# Mutating a minibinder against the thioesterase YigI

The target is YigI, a medium/long-chain acyl-CoA thioesterase from Pseudomonadota, and the binder is a 67-residue miniprotein. All structures and outcomes here come from prediction rather than measurement.

Target sequence: MTDLLEFGRSVLATQPFCTLLGIELTRFEPGQAELRLTLKPEHLQQHGFAHGGLVAMMADSAIAYAGGSKLGDSVTLEFKLNMIRPGIGEALIARGEALSVGKTQAVCRCEIYALQDGTEKLVAAGQGTLAVVGRGG

Starting binder: DDKYVIYKLSDRVFFVDFVDKDGNPYLNLFLERDDDGKIYIVMAGIVDLENKSVTYKRVKPLFGFSQ

Predicted starting complex, target first:
Amino acid sequence: MTDLLEFGRSVLATQPFCTLLGIELTRFEPGQAELRLTLKPEHLQQHGFAHGGLVAMMADSAIAYAGGSKLGDSVTLEFKLNMIRPGIGEALIARGEALSVGKTQAVCRCEIYALQDGTEKLVAAGQGTLAVVGRGG
Amino acid sequence: DDKYVIYKLSDRVFFVDFVDKDGNPYLNLFLERDDDGKIYIVMAGIVDLENKSVTYKRVKPLFGFSQ
């Protein structure tokens, strides 16, 4: 059986970077992706909220998967991230959406939320460019 | 005082914050260690503290595959 989410998860599993951090793909549709990271003590900086690097990683992944669902093998060329609130909660949730998809590039947005007691608060928002790499299929 | 702080995210991935004397980040780097033990910068983020934003660009491998 091949559904798009299972395919996206198989791609994530080949990325030790994401699997070692515990990042999970929870939605994967054409032009859209959602990822989740359950926050653990090792994910927190000295003031008790998620490291900025983790927020950036979640953003990069959301862009890469949202655009990658359309482009295939691709890399994030650049993104800008506006930091809004500290990442405090049970988990980070990253959502990506492709805004424009060309033959070799896509522009995607992302939003990163912190989940606490069923409530999501916006932590960061961004936009970036994803580009096709080597034709692997 | 200006310095850097290294966070080991895994055996192969590191995040480095460069901070000024007040502890404010101004540059961060994602580093990856390959199978030979060499460290590469894979992504760099320029922090704009005034506007509360960070701009990230892929560095190396330039067109490789970190995914």
């Amino acid at each position: 059986m091949t559904d798009l989410l299972e395919f996206g998860r198989s791609v994530l599993a080949t990325q030790p970077f994401c699997t070692l951090l515990g990042i999970e793909l929870t939605r994967f549709e054409p032009g859209q992706a959602e990822l989740r990271l359950t926050l653990k003590p090792e994910h927190l900086q000295q003031h008790g909220f998620a490291h900025g690097g983790l927020v950036a990683m979640m953003a990069d992944s959301a862009i890469a998967y949202a655009g990658g669902s359309k482009l295939g093998d691709s890399v994030t060329l650049e993104f800008k991230l506006n930091m809004i609130r500290p990442g405090i909660g049970e988990a980070l949730i990253a959502r990506g959406e492709a805004l424009s998809v060309g033959k070799t590039q896509a522009v995607c947005r992302c939003e990163i939320y912190a989940l606490q007691d069923g409530t999501e608060k916006l932590v960061a928002a961004g936009q970036g460019t994803l580009a096709v790499v080597g034709r692997g299929g | 005082d200006d310095k850097y702080v290294i966070y080991k995210l895994s055996d192969r991935v590191f995040f480095v914050d460069f901070v000024d004397k007040d502890g404010n980040p101004y540059l961060n780097l994602f580093l990856e260690r390959d199978d030979d033990g060499k460290i590469y910068i894979v992504m760099a983020g320029i922090v704009d503290l005034e506007n509360k934003s960070v701009t990230y660009k892929r560095v190396k491998p330039l067109f490789g595959f970190s995914q």

The binder's fifth strand pairs with a target strand: binder K52, V54, Y56 and R58 form backbone hydrogen bonds with target M83, L81, F79 and L77, respectively. Binder Y56 and M43 also lean against target F79. Across the binder's sheet, F30 covers target G53, A56 and M57, F15 meets target G53, V13 touches target F17, and Y7 rests on target H51.

Each design is built on and compared with the reference, the best design so far, which is initially this starting binder.

## Design 1: K52L+T55Y

K52L+T55Y is predicted to make the binder less sticky toward the target. In the reference, binder K52 bonds to target M83 through its backbone, and binder T55 grazes target F79 and K80. The variant cannot be placed reliably. Both new residues could in principle preserve strand pairing, so the cause is unclear.

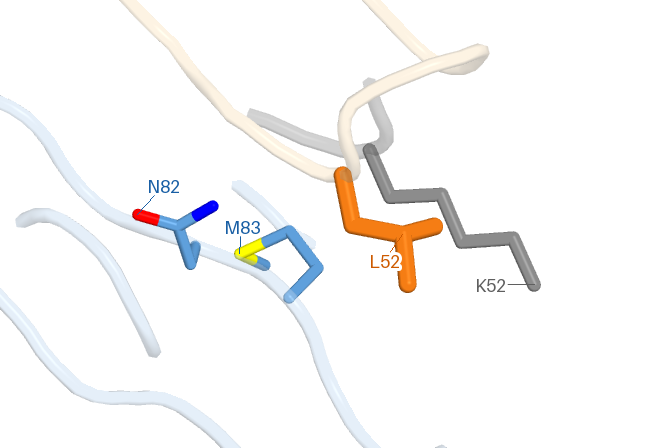
K52L overlaid on the reference pose, with the old side chain in gray, the new one in orange, and target N82 and M83 in blue. These views use one predicted model apiece and draw its polar contacts as dashes; the text counts only contacts that most of the models share.

## Design 2: F15R+K52I

F15R+K52I likely disfavors complex formation, according to the prediction. No trustworthy pose shows what becomes of binder F15's contact with target G53, or binder K52's bond to target M83. Putting a charge where a nonpolar ring sits may be costly, but neither mutation is tested alone.

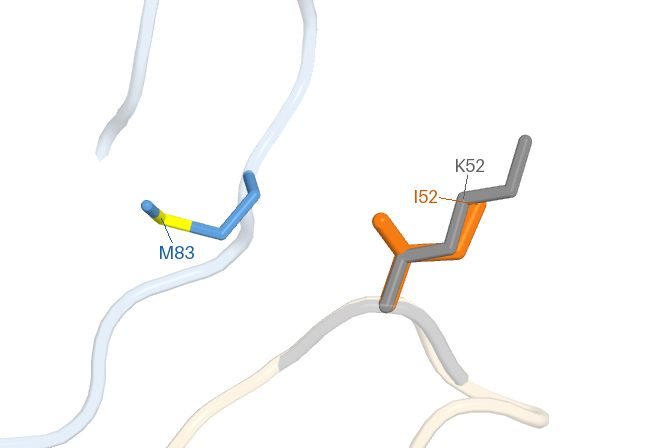
K52I beside target M83.

## Design 3: Q67S

Against the reference, the Q67S variant's computed binding is about equivalent. The binder's terminal Q67 has no consistent partner, whereas serine makes hydrogen bonds to target D73, including through its backbone. Such bonds at a chain end may do little more than replace bonds to water. The mutation is not kept.

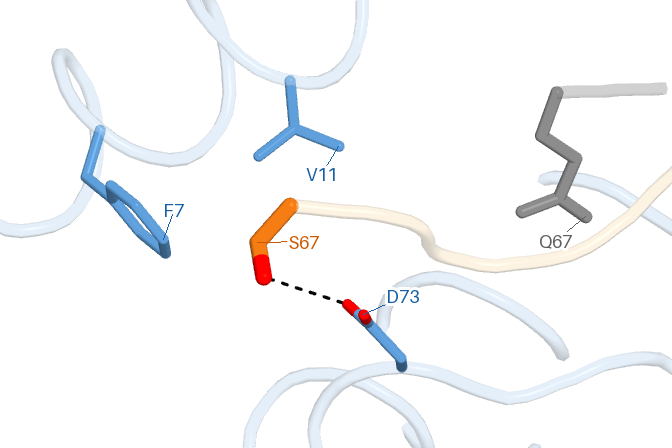
Q67S near target F7, V11 and D73, with the old binder overlaid on the new pose.

## Design 4: Y56N

The binder with Y56N is expected to bind less avidly than the reference. Binder Y56 lies against target A56 and F79 while pairing with the latter's backbone. The variant has no dependable pose, but a small, polar asparagine probably cannot cover this nonpolar patch, and it is also a poorer strand former.

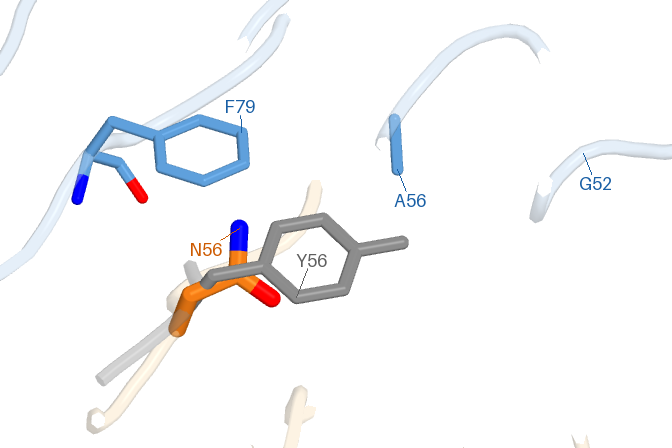
Y56N overlaid on the reference pose, near target G52, A56 and F79.

## Design 5: T55I+R58P

T55I+R58P renders the modelled binder less sticky. Binder T55 makes only glancing contact, but R58 touches target V75 and bonds to the backbones of target T76 and L77. The variant's placement is uncertain. Proline lacks an amide hydrogen and tends to disrupt strand pairing, making it the likelier cause, though T55I may contribute.

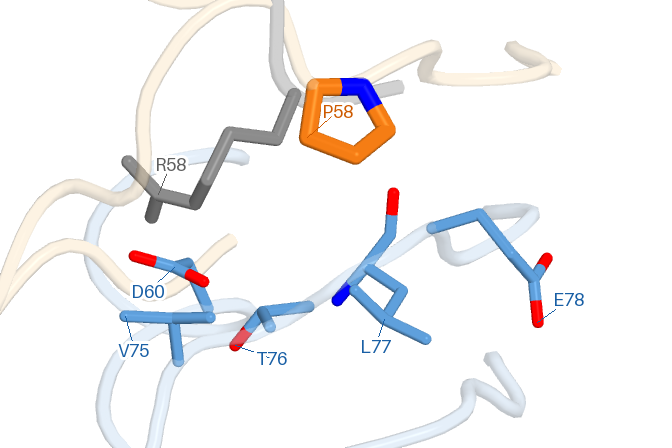
R58P overlaid on the reference pose, near target V75, T76 and L77.

## Design 6: L9I+M43L

L9I+M43L is predicted to favor complex formation. Binder I9 settles against target L21, which leucine only brushes, and binder L43 keeps methionine's contact with target F79. Elsewhere, binder F65 gains target F7, while binder F30 loses target A56. Both mutations preserve nonpolar character, suggesting a better fit of shape, though their contributions cannot be separated. This design becomes the reference.

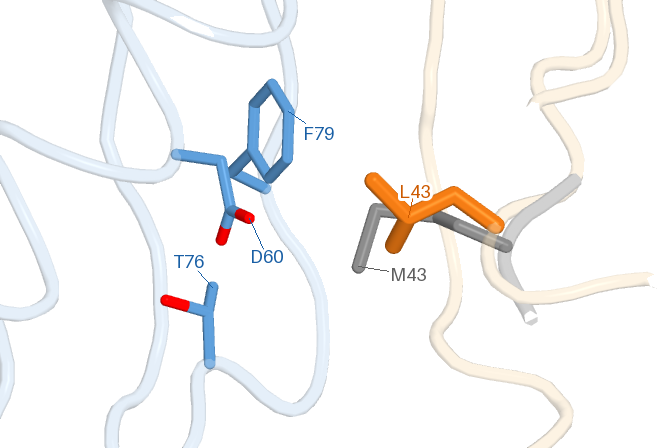
M43L with target D60, T76 and F79.

## Design 7: V13Y

The V13Y variant's predicted binding is far better than the reference's. Binder V13 contacts target F17; tyrosine keeps that contact, reaches target L20 and hydrogen-bonds to the backbone of target F17. A large ring with a polar tip seems well suited to nonpolar side chains beside an accessible backbone. Binder I9 also gains target F17, and binder D17 bonds to target H51. V13Y is carried forward.

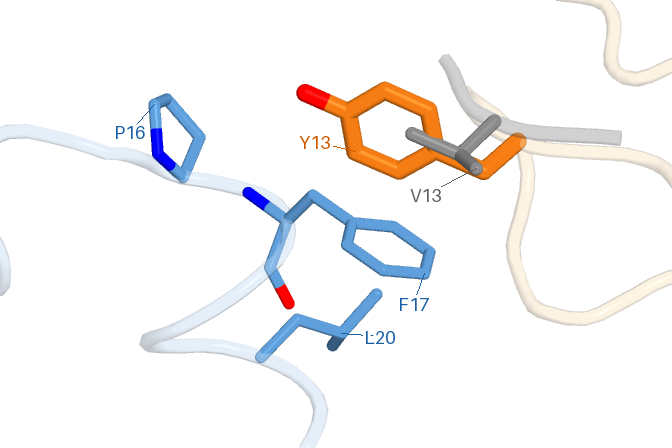
V13Y with target P16, F17 and L20.

## Design 8: D17E+R58V

With D17E+R58V, the binder is expected to bind more avidly than the reference. Binder E17 loses aspartate's hydrogen bond to target H51. Binder V58 gives up arginine's salt bridge to target D60, contact with target V75 and bond to target T76. It keeps the backbone pairing and nestles against target T76, L77 and F79.

Valine's strand preference and nonpolar packing may outweigh the lost polar bonds, although D17E could also matter. Meanwhile, binder I9 shifts from target F17 to target L54. Both mutations enter the reference.

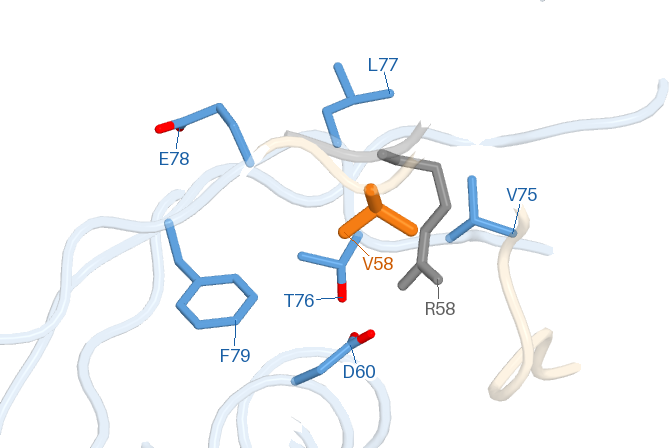
R58V with target D60, T76, L77 and F79.

## Design 9: Y7T+Y56N

Y7T+Y56N is predicted to leave the binder far less sticky. It removes the ring of binder Y7 from target Q45 and H51, and that of binder Y56 from target A56 and F79. No reliable pose emerges. Lost aromatic packing is a plausible cause, but Y56N is already unfavorable alone in design 4, so Y7T's share is unknown.

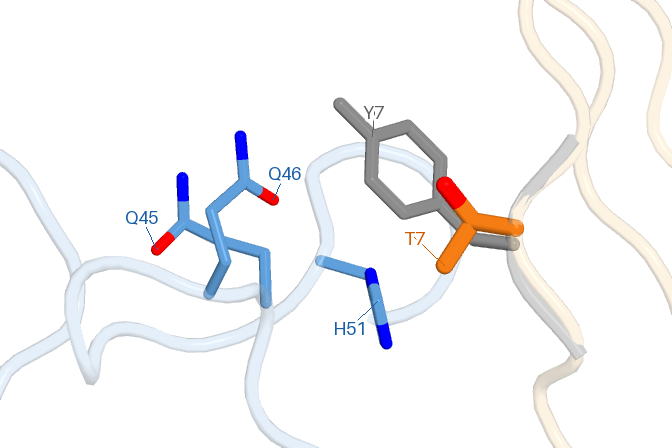
Y7T overlaid on the reference pose, near target Q45, Q46 and H51.

## Design 10: Y7V+V58R

In the model, Y7V+V58R strongly disfavors complex formation. Binder V7 still touches target H51 but falls short of target Q45. Binder R58 recovers the salt bridge to target D60 while losing valine's contact with target F79. The result fits a preference for tyrosine's reach, valine's packing or both, and the restored salt bridge does not compensate.

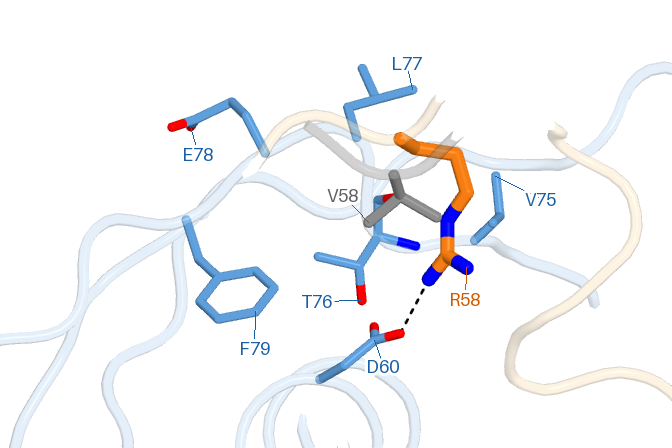
V58R with target D60, V75, L77 and F79.

## Design 11: Y13F+G64S

Compared with the reference, Y13F+G64S has worse computed binding. Binder F13 retains target F17 and L20 and adds target P16, but lacks tyrosine's hydrogen bond. Binder S64 preserves glycine's backbone bond to target Q15. The missing hydroxyl is the likelier explanation, though replacing a loop glycine could add strain.

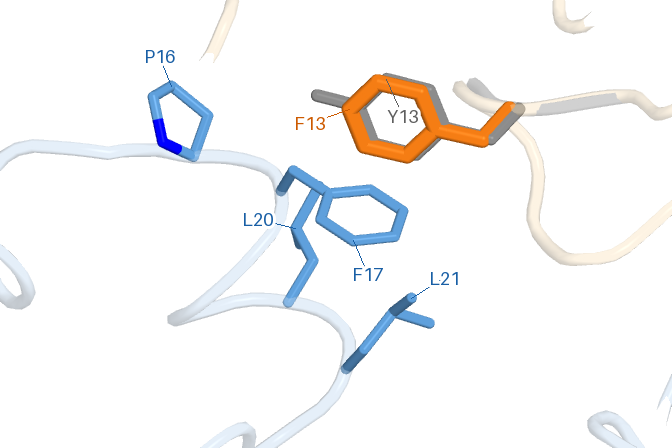
Y13F with target P16, F17 and L20.

## Design 12: S10F+F15I

The binder with S10F+F15I is expected to bind far less avidly. Binder S10 only skims target L20, while F10 reaches target L21. Binder F15 lies over target G52 and G53, whereas I15 meets target H51 and G53, and binder I9 loses target L54. A flat ring may fit the glycine surface better than a branched chain does, but the added bulk at binder position 10 could also be responsible.

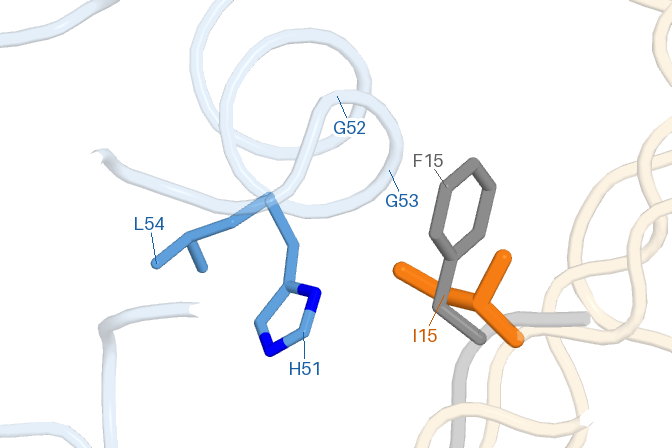
F15I with target H51, G52, G53 and L54.

## Design 13: I9N+F63H

I9N+F63H makes the modelled binder much less sticky. Binder N9 trades isoleucine's contact with target L54 for target L21 and a hydrogen bond to target H51. In the reference, binder F63 sits among target F17, C18, M57, D60 and S61; histidine keeps all but D60 and adds a bond to target S61. The new hydrogen bonds probably fail to repay the cost of burying polar groups at one or both sites.

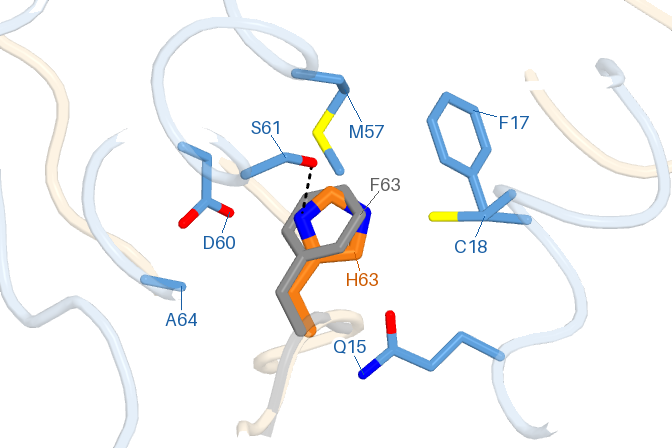
F63H with target F17, C18, M57, D60 and S61.

## Design 14: Y13I

Y13I is predicted to weigh heavily against complex formation. Isoleucine keeps target F17 and L20 and adds target L21, but the hydrogen bond to the target backbone disappears, and binder F63 loses target F17. Together with the valine and phenylalanine variants, this suggests that nonpolar contact alone cannot match tyrosine's ring and hydroxyl.

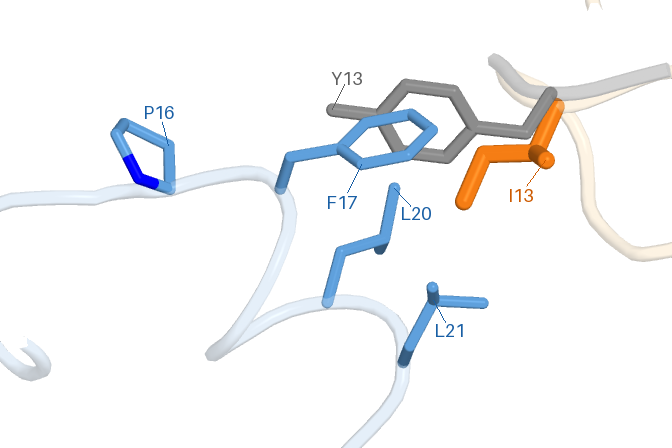
Y13I with target F17, L20 and L21.

## Design 15: F30S+F63M

The computed binding of F30S+F63M is far worse than the reference's. Binder F30 covers target F17, G53 and M57, while serine scarcely reaches target M57. Binder M63 leaves phenylalanine's site for target Q15, which loses its bond to binder G64. Removing both rings probably uncovers the nonpolar patch around target F17 and M57, though their separate costs are unknown.

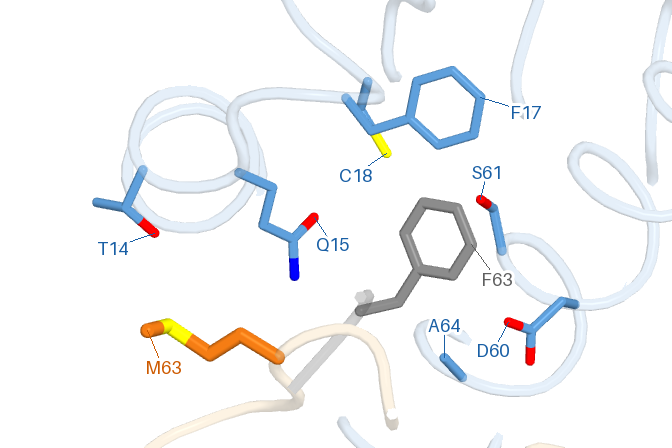
F63M with target Q15, F17, C18 and S61.

## Design 16: K57L+F65R

The binder with K57L+F65R is expected to bind about as avidly as the reference. Binder position 57 only grazes target L77 and E78 with either residue. Binder F65 contacts target F7, V11, F28, Y65 and G68 and pairs with the backbone of target S74; arginine exchanges all this for contact with target D73. Binder G64 also loses its bond to target Q15. The contacts do not explain why these losses are tolerated. The reference stays unchanged.

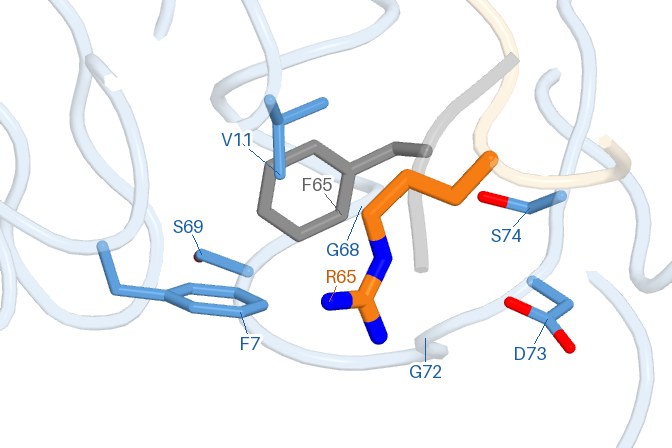
F65R with target F7, V11, G68, D73 and S74.

## Design 17: F15E

F15E is predicted to render the binder far less sticky. Glutamate replaces the ring's packing over target G52 and G53 with a hydrogen bond to the backbone of target G53, and binder Y13 loses its bond to target F17. The new bond probably cannot offset the lost packing and the cost of stripping water from a carboxylate.

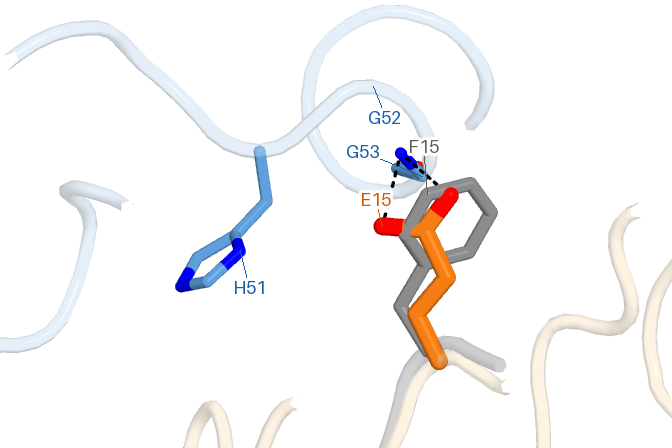
F15E with target H51, G52 and G53.

## The best design

Design 8 is the best overall. It carries L9I+V13Y+D17E+M43L+R58V, has a confidently modelled interface, and is predicted to bind far better than the starting binder.

Final binder: DDKYVIYKISDRYFFVEFVDKDGNPYLNLFLERDDDGKIYIVLAGIVDLENKSVTYKVVKPLFGFSQ

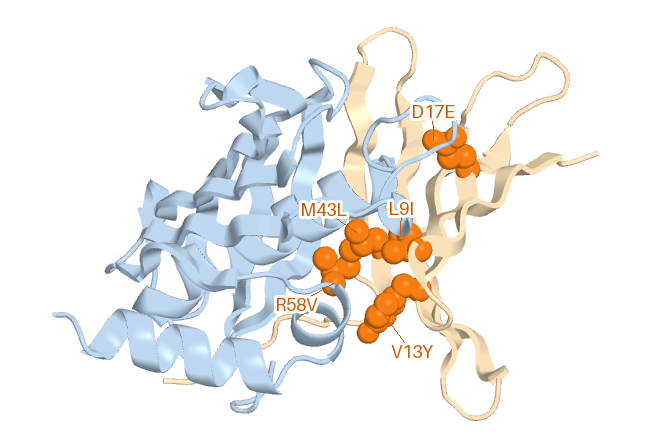
The final complex, with the target in pale blue, the binder in pale orange, and side chains that differ from the start as orange spheres.

## What this target wants from a binder

The predictions favor an intact edge strand, with binder positions 52, 54, 56 and 58 paired to the target backbone. In the best design, binder Y56, V58 and L43 gather around target F79.

They also favor aromatic side chains against the target's helices. The clearest cases are binder Y13, which combines packing with a hydrogen bond at target F17, and binder F15 over target G52 and G53. Paired mutations give less direct support to binder F30 and F63 around target F17 and M57, binder Y7 at target Q45 and H51, and a nonpolar binder I9 at target L54. Binder positions 57, 65 and 67 tolerate the mutations tried.

The predictions argue against charge at binder position 15, an aliphatic residue at 13, asparagine at 56, and probably proline in the pairing strand. Trading nonpolar packing for an extra hydrogen bond or salt bridge brings no predicted gain in these designs.